The target is an IS200/IS605 family transposase.

Target sequence: MSHSKTKIWIHAVFSSKDRQPLIQKKVRMILYPLIREQLTASGCYVDCINGVEDHIHILFLLNPQVAISDLMKHVKGSSSHEINRQNLIPEKFAWQTGYGAFSISESQIGRVRQYIANQEQHHRKMTFAEEYSQFMKNYGLIIDPDNGEINR

Starting minibinder sequence: ELSEEELAEILEDLIEKAKKNPDEKFELKGKDGVITVYKKDNDIIIKTRKKVDGEIIEVQGIKNLGD

Here is the predicted structure of the unmutated complex.
């Protein structure tokens, strides 16, 4: 009998090394189920995984007993190893070092799920600041400093 | 009102400051919210706290810089 009042929803983003467009359909067919399996084995609940040729988005409920940094290291390491082991592509697959992760309030899960589902159009490389800003815009959370609150 | 691009430019500056000053937190305060940027260990953390329709919305982004 568990009464969790705090849920830790995570929107994680991984990019291929140097944003090489290696995550095509053949790779995704292996990669997405593997990542889902790894996260589930770590006690997380995976809501959705989607992405484009050079990065993926994952929405999941974090197991509160697992450090997200350890989890991300595990998932990235295991998935890259398996993709290379299967010789799915002529290039060596590697993830870019690091990752992005966003905590999501329960009330915003539907918006984030829709955002992730609509990743079919991929255009350009984005920095962390650009991703965060786009995320803020999609949530309707852009703040306006022009109202003189700068000193606080 | 900030555009998406303007916010991204401001955040780039705050992120660079946080990388150079790991013991400090940098803020962007606005009408109904605040964004805080700082470095903790190997992570750059951006937190936003904003009141929307009577609810406090908190969003946190984490960029792990390595390992």
């Amino acid at each position: 009998m568990s009464h969790s009042k705090t849920k830790i929803w995570i929107h994680a983003v991984f990019s291929s090394k140097d944003r090489q467009p290696l995550i095509q359909k053949k790779v995704r067919m292996i990669l997405y189920p593997l990542i889902r399996e790894q996260l589930t084995a770590s006690g997380c609940y995976v809501d959705c995984i989607n992405g484009v040729e050079d990065h993926i988005h994952i929405l999941f409920l974090l197991n509160p007993q697992v450090a997200i940094s350890d989890l991300m290291k595990h998932v990235k390491g295991s998935s890259s190893h398996e993709i290379n082991r299967q010789n799915l592509i002529p290039e060596k697959f590697a993830w870019q070092t690091g990752y992005g992760a966003f905590s999501i309030s329960e009330s915003q899960i539907g918006r984030v799920r829709q955002y992730i589902a609509n990743q079919e159009q991929h255009h350009r490389k984005m920095t962390f600041a650009e991703e965060y800003s786009q995320f803020m815009k999609n949530y309707g959370l852009i703040i306006d400093p022009d109202n003189g609150e700068i000193n606080r | 009102e900030l555009s998406e691009e303007e916010l991204a430019e401001i955040l780039e500056d705050l992120i660079e400051k946080a990388k150079k000053n790991p013991d400090e937190k940098f803020e962007l305060k606005g009408k109904d919210g605040v964004i805080t940027v700082y470095k903790k260990d190997n992570d750059i953390i951006i937190k936003t706290r904003k009141k929307v329709d009577g609810e406090i919305i908190e969003v946190q982004g984490i960029k792990n810089l390595g390992d």

Every structure and every effect on binding described here is a computational prediction rather than a measurement.

## Mutant E27K

The binder carrying E27K is predicted to match the parent sequence, here the starting design, in binding the target. On the binder's first strand, E27 only grazes target R152, and the lysine grazes N151 instead. Binder K50 also gains contact with target I143. Position 27 seems too peripheral for a charge reversal to matter, and the mutation is not kept.

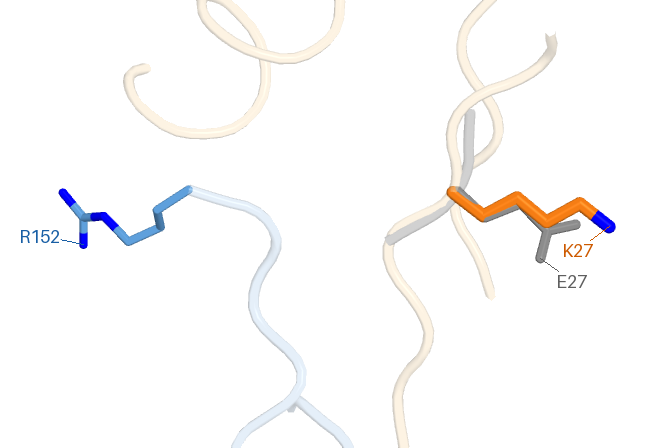
E27K beside target R152, with the old side chain in gray, the new one in orange and the target in blue. Here and below, any dashes link polar atoms that lie close in one sampled model; only those that persist from model to model count as bonds in the text.

## Mutant G61S

For the G61S mutant, modelled binding is weaker than that of the parent sequence. G61, on the binder's fourth strand, lies lightly against target A101, F102, F128 and Y132. The mutant cannot be reliably placed on the target, so it is only an inference that this aromatic surface leaves little room for a side chain. Glycine stays.

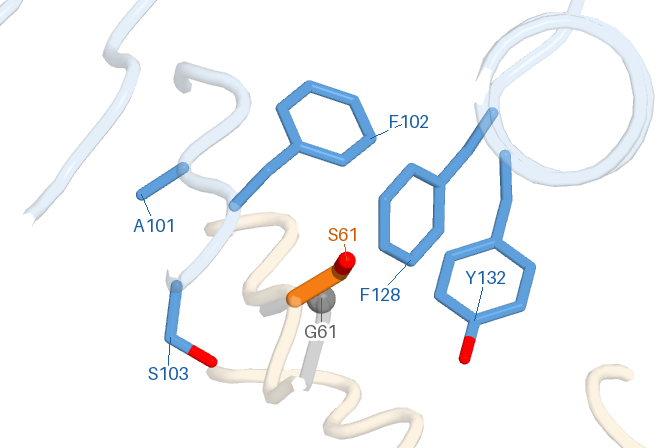
G61S with target A101, F102, S103, F128 and Y132.

## Mutant I62T

Introducing I62T leaves predicted affinity essentially unchanged. On the fourth strand, I62 rests against target A101 and forms a main-chain hydrogen bond with it. Threonine, also β-branched and well suited to strands, loses the packing but preserves the bond, suggesting that backbone pairing matters more here. The parent sequence is retained.

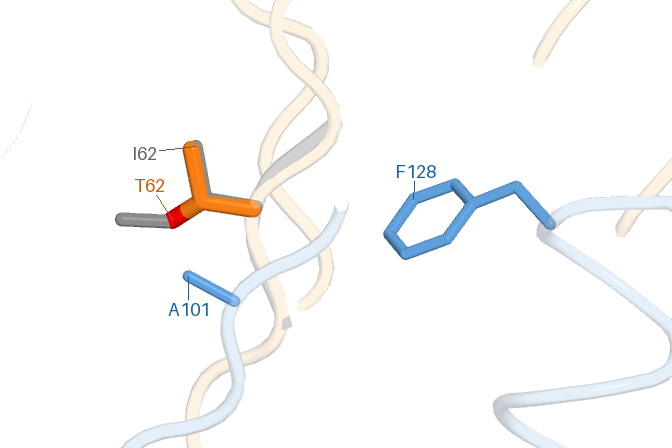
I62T with target A101 and F128.

## Mutant G61T

With G61T, the binder is expected to underperform the parent sequence. Glycine's light contacts with target A101, F102, F128 and Y132 give way to an uncertain binding mode. As with serine, the added side chain may keep the strand from lying close to the target, and the mutation is dropped.

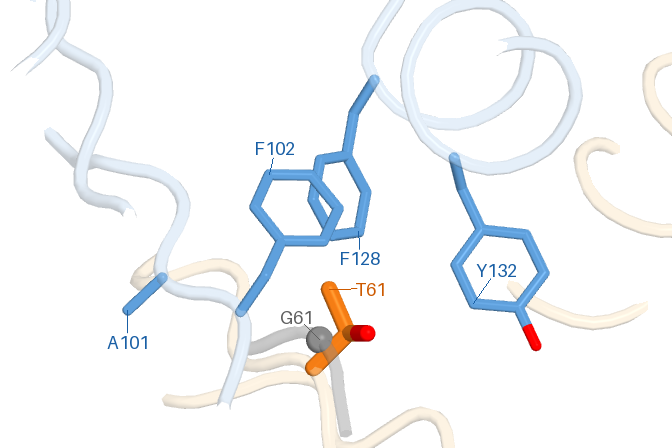
G61T with target A101, F102, F128 and Y132.

## Mutant Q60Y

Computed binding of the Q60Y mutant is on par with that of the parent sequence. Either residue at this fourth-strand position hydrogen-bonds through its backbone to target S103. Tyrosine adds packing against S103, while binder L7 and V59 pick up target I142 and M136, respectively. These additions bring no evident benefit, and Q60 remains.

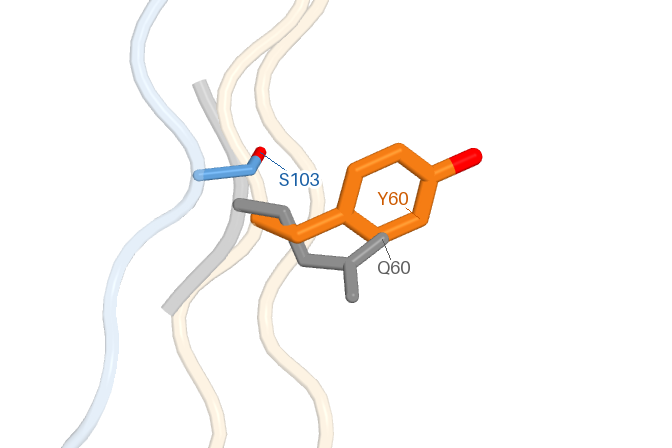
Q60Y beside target S103.

## Mutant I46A/I62M/G66H

Introducing I46A, I62M and G66H together lowers predicted affinity. In the parent sequence, third-strand I46 packs against target F128 and Y132, I62 pairs with target A101, and loop residue G66 brushes target G98. The mutant has no dependable bound structure. Alanine plausibly removes hydrophobic cover from the aromatic rings, but the mutations cannot be judged separately, and none is kept.

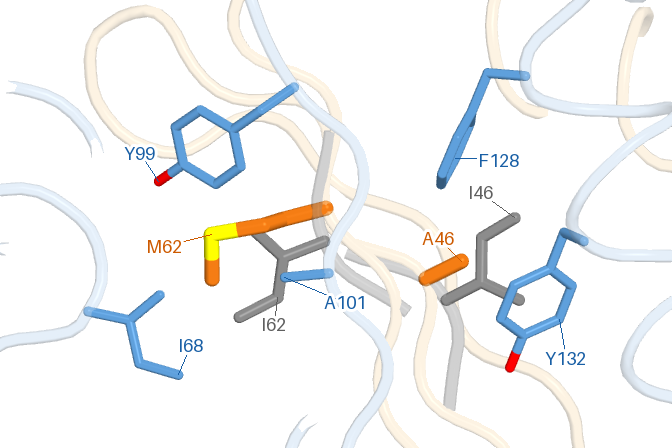
I46A and I62M with target I68, Y99, A101, F128 and Y132.

## Mutant E4V

The binder carrying E4V is predicted to outperform the parent sequence. Near the start of the binder's helix, E4 lies against target S133, Q134 and K137. Valine keeps these contacts and adds a hydrogen bond from its backbone to S133, although binder L11 loses target A129 and binder E55 loses its bond to target S107. A compact nonpolar side chain may let the helices settle together more closely. E4V enters the parent sequence.

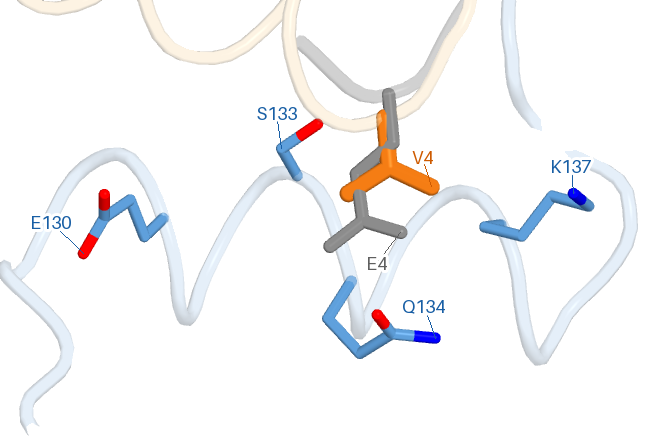
E4V with target E130, S133, Q134 and K137.

## Mutant F26S

For F26S, modelled binding is comparable to that of the new parent sequence. First-strand F26 only skims target R152, and serine makes no persistent contact. The ring apparently contributes little to the interface, and the mutation is not adopted.

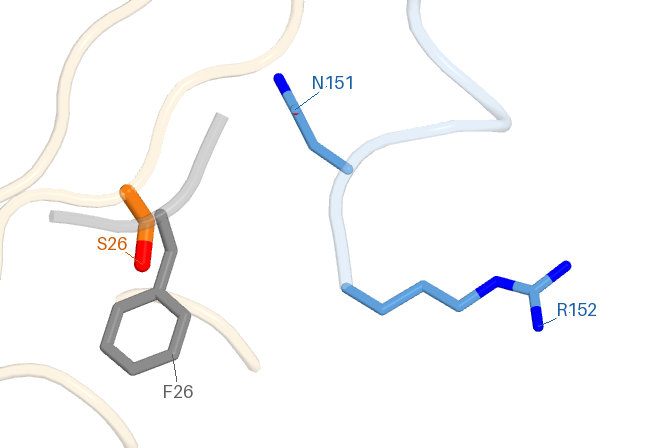
F26S near target N151 and R152.

## Mutant G66D

Introducing G66D decreases the expected affinity. G66 sits in the binder's terminal loop, just within reach of target T97 and G98. The mutant's placement is uncertain, so contacts do not explain the loss, though the loop may need glycine's flexibility or small size. G66 is retained.

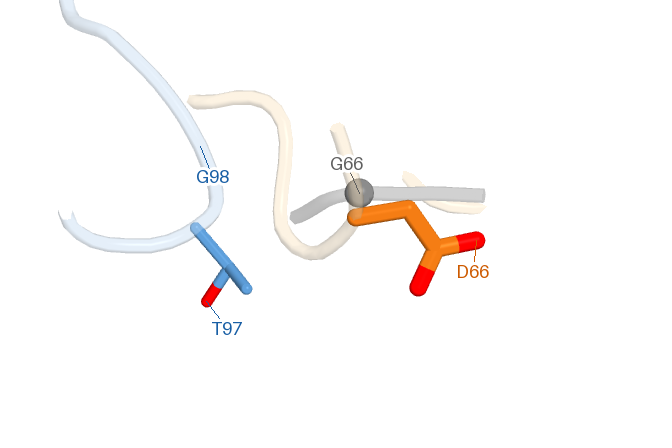
G66D near target T97 and G98.

## Mutant L11K

With L11K, the binder is predicted to fall far short of the parent sequence. L11 projects from the helix onto target Y132, whereas the lysine mutant finds no well-defined position on the target. Burying a charge against an aromatic patch is a likely cost, and the mutation is discarded.

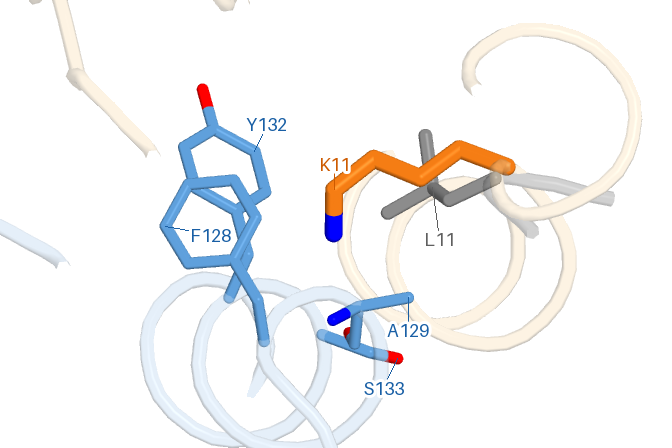
L11K laid onto the parent's pose, with target F128, A129, Y132 and S133.

## Mutant N64L

Computed binding of the N64L mutant is much weaker than that of the parent sequence. Toward the end of the fourth strand, N64 contacts target G98 and Y99 and pairs with the Y99 backbone. Leucine could in principle make the same main-chain bond, yet no reliable complex emerges. Asparagine's polarity or backbone preferences may suit this strand end, and it stays.

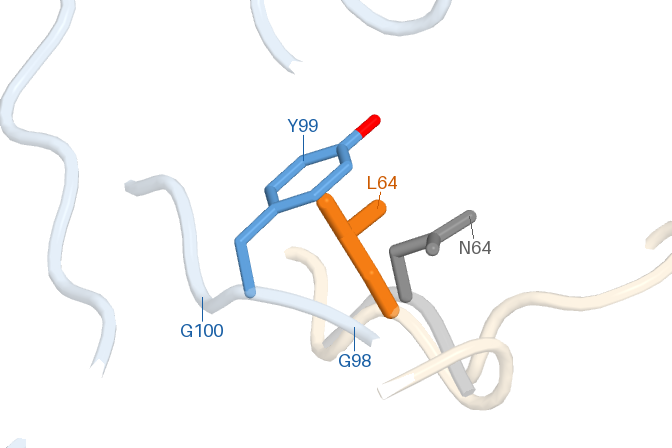
N64L laid onto the parent's pose, with target G98, Y99 and G100.

## Mutant L2Q

Introducing L2Q reduces predicted affinity. In the binder's opening loop, L2 rests on target P145, while glutamine finds no lasting partner. The helix's hydrogen bond to target S133 shifts from V4 to A8, binder I15 moves from target A129 to F128, and binder L28 loses target I143. Reduced nonpolar contact with the target's tail may account for the decline, and L2 is kept.

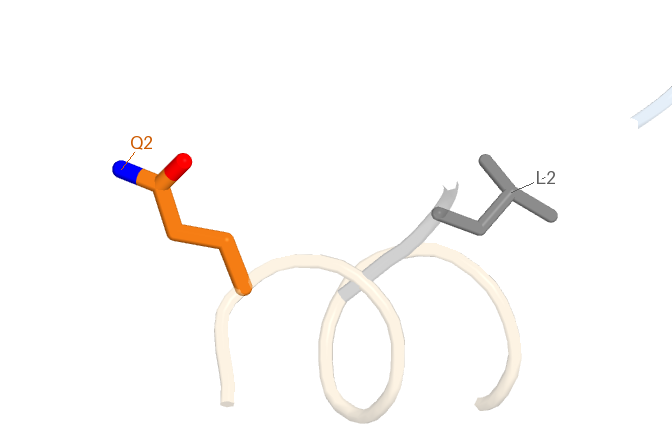
L2Q with the parent binder laid onto the new pose and no target residue near enough to draw.

## Mutant V59L

The binder carrying V59L is predicted to outperform the parent sequence by a wide margin. In the parent, fourth-strand V59 touches target F135 and L141. Leucine holds both, reaches I104 and Y132, and hydrogen-bonds to Y132 through its backbone. Its extra length probably fills this hydrophobic pocket more completely.

Elsewhere, binder E27 gains backbone pairing with target N151 and binder L2 loses its packing against target P145. The bond to target S133 passes from binder V4 to A8, and binder I15 trades target A129 for F128. Since those last shifts also accompany L2Q, they are unlikely to explain the gain. V59L is carried forward.

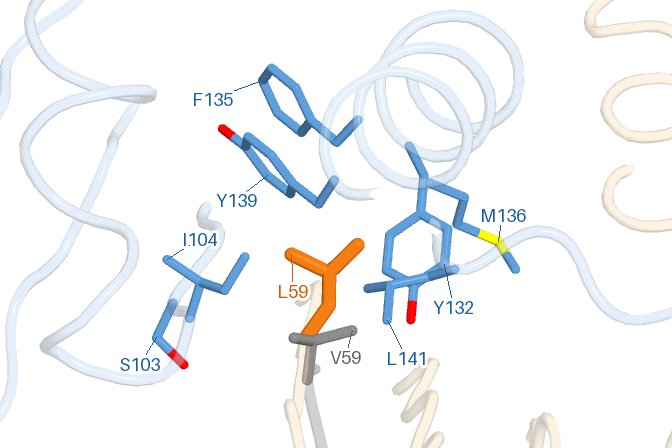
V59L with target S103, I104, Y132, F135, M136, Y139 and L141.

## Mutant A8S

For A8S, modelled binding is level with that of the parent sequence, which now includes V59L. Both residues at this helix position lie against target E130 and bond through the backbone to S133. The small hydroxyl seems to be accommodated without adding anything, so alanine remains.

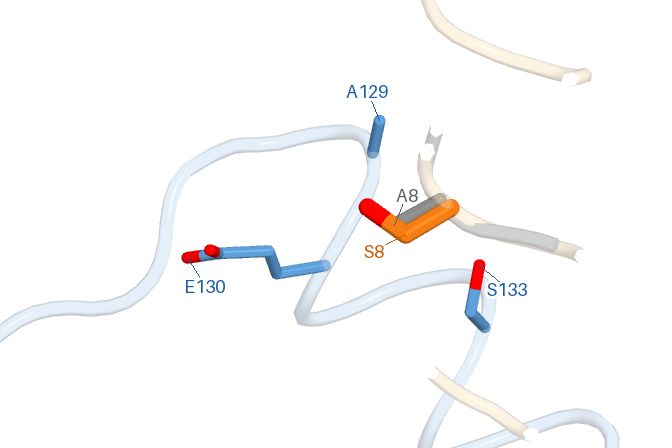
A8S with target A129, E130 and S133.

## Mutant L14W/K20E/K63L

Introducing L14W, K20E and K63L together increases predicted affinity. On the helix, L14 contacts target I150, and the larger tryptophan extends this packing to N151 and hydrogen-bonds to its backbone. Helix position 20 has no stable target contact as either residue, while fourth-strand position 63 meets target F128 as both lysine and leucine. Binder L28 and T48 gain target I143 and L141, respectively, and binder I15 loses target F128.

The indole may help secure the target's tail, and leucine may be a better neighbor for a phenyl ring, but no single mutation can be credited. All three join the parent sequence.

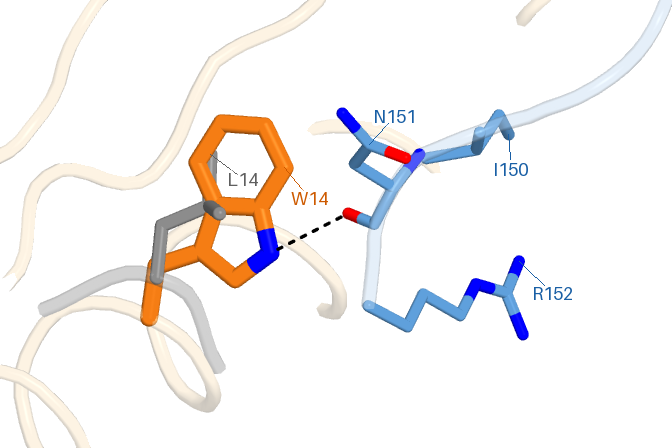
L14W with target I150, N151 and R152.

## Mutant K29Q

With K29Q, the binder is expected to bind about as well as the parent sequence. This first-strand position pairs with target D146 through the main chain in both cases, which probably explains the tolerance. Binder E1 gains target I142, while binder W14 loses its bond to target N151 and binder L28 loses target I150. The mutation is not retained.

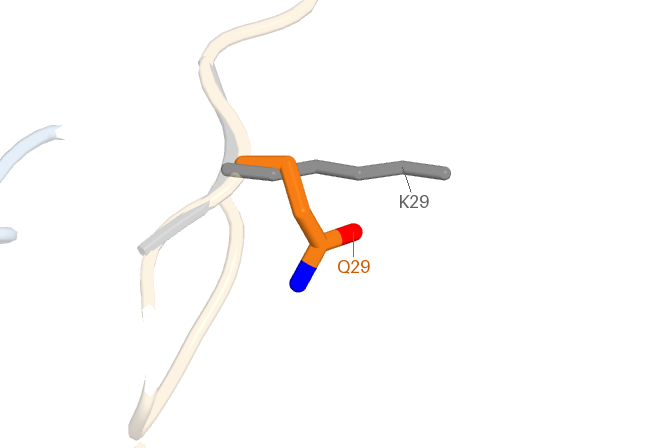
K29Q, with no target residue near enough to draw.

## Mutant A8I/E58D/G61V

Computed binding of the mutant combining A8I, E58D and G61V is far weaker than that of the parent sequence. In the parent, helix residue A8 sits against target E130 and S133, fourth-strand E58 pairs with target S105, and G61 faces the target's aromatic patch. No trustworthy bound arrangement remains. Added bulk at 8 or 61, or aspartate's poor strand propensity, could each contribute, and the set is rejected.

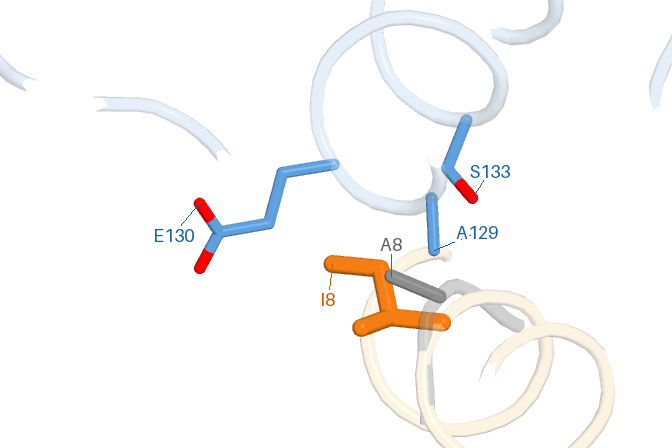
A8I with target A129, E130 and S133.

## Mutant G61V

Introducing G61V alone sharply decreases predicted affinity. Valine presses on target F102, F128 and Y132, which glycine only brushes. However, binder T48 loses its backbone bond to target Y132 and its packing against L141, binder I35 loses target M136, and binder E12 approaches the like-charged target E130. As with serine and threonine, a side chain here appears to disturb the surrounding fit. G61V could therefore suffice to explain the preceding result, and it is not kept.

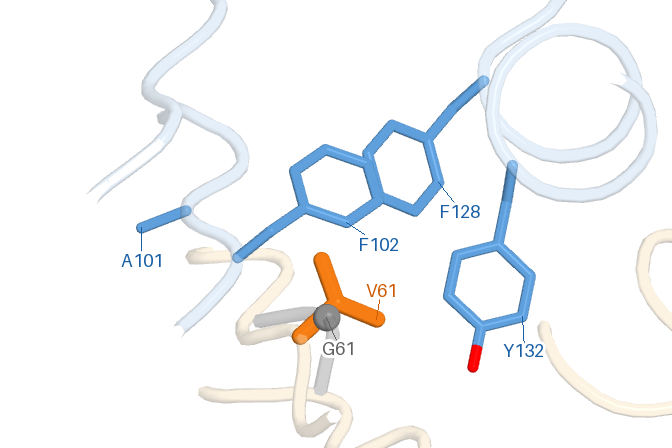
G61V with target A101, F102, F128 and Y132.

## Mutant L2F/I10H/K50Y

The binder carrying L2F, I10H and K50Y is predicted to underperform the parent sequence severely. Where L2 only skims the target's tail, phenylalanine pairs with the backbone of target I143 and packs against it and P145. On the helix, histidine loses the contact of I10 with target I150. On the third strand, K50 bonds to the backbones of target G140 and I142; tyrosine keeps only the I142 bond, while extending its packing from L141 to I142 and I143.

Among other shifts, binder W14 loses its bond to target N151. The added packing apparently fails to offset the losses, although responsibility cannot be assigned to one mutation. The parent sequence stands.

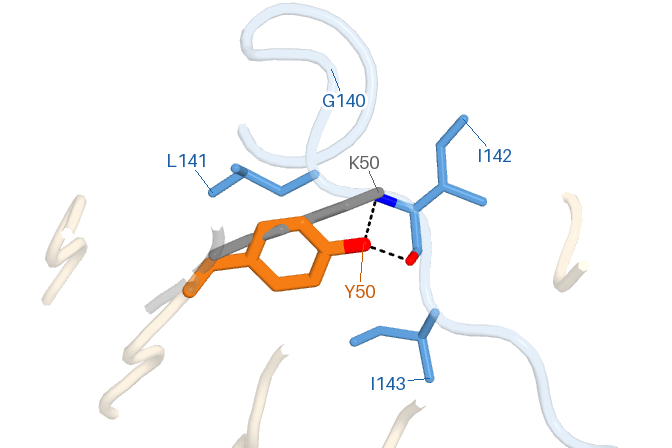
K50Y with target G140, L141, I142 and I143.

## The resulting design and the target's preferences

The best design carries E4V, L14W, K20E, V59L and K63L, and its predicted binding is far better than that of the starting design.

Final sequence: ELSVEELAEILEDWIEKAKENPDEKFELKGKDGVITVYKKDNDIIIKTRKKVDGEIIELQGILNLGD

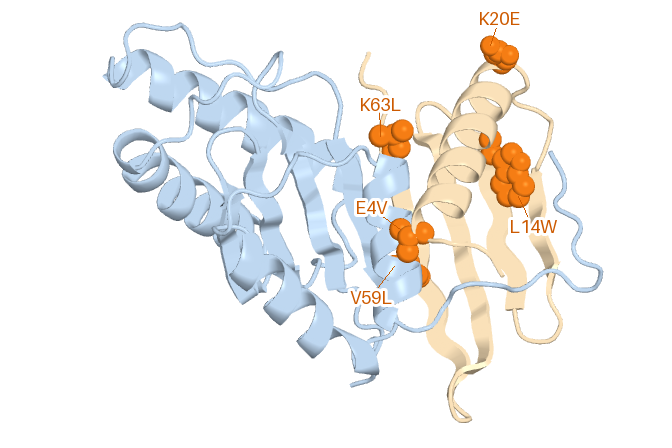
The final complex, with the target in pale blue, the binder in pale orange and the side chains that differ from the start as orange spheres.

The predictions favor a binder whose fourth strand pairs with the target, joining binder positions 58, 60, 62 and 64 to target S105, S103, A101 and Y99. Positions 60 and 62 tolerate tyrosine and threonine, respectively, whereas 64 prefers asparagine to leucine. Alongside this pairing, the hydrophobic surface of target F128, Y132, F135 and L141 is best served by nonpolar side chains, notably binder L59 and L11, accompanied by I46 and L63.

Along the target's helix, the models favor valine at binder position 4 and accept a small residue at 8. The target's tail is held by nonpolar binder residues I10, W14 and L28, with hydrogen bonds from W14 and K50 to its backbone, though their individual contributions are untested. The changes to avoid are a charge at binder position 11, glutamine at 2, aspartate at 66 and replacement of G61, where every side chain tried weakens predicted binding, even one that adds contacts of its own.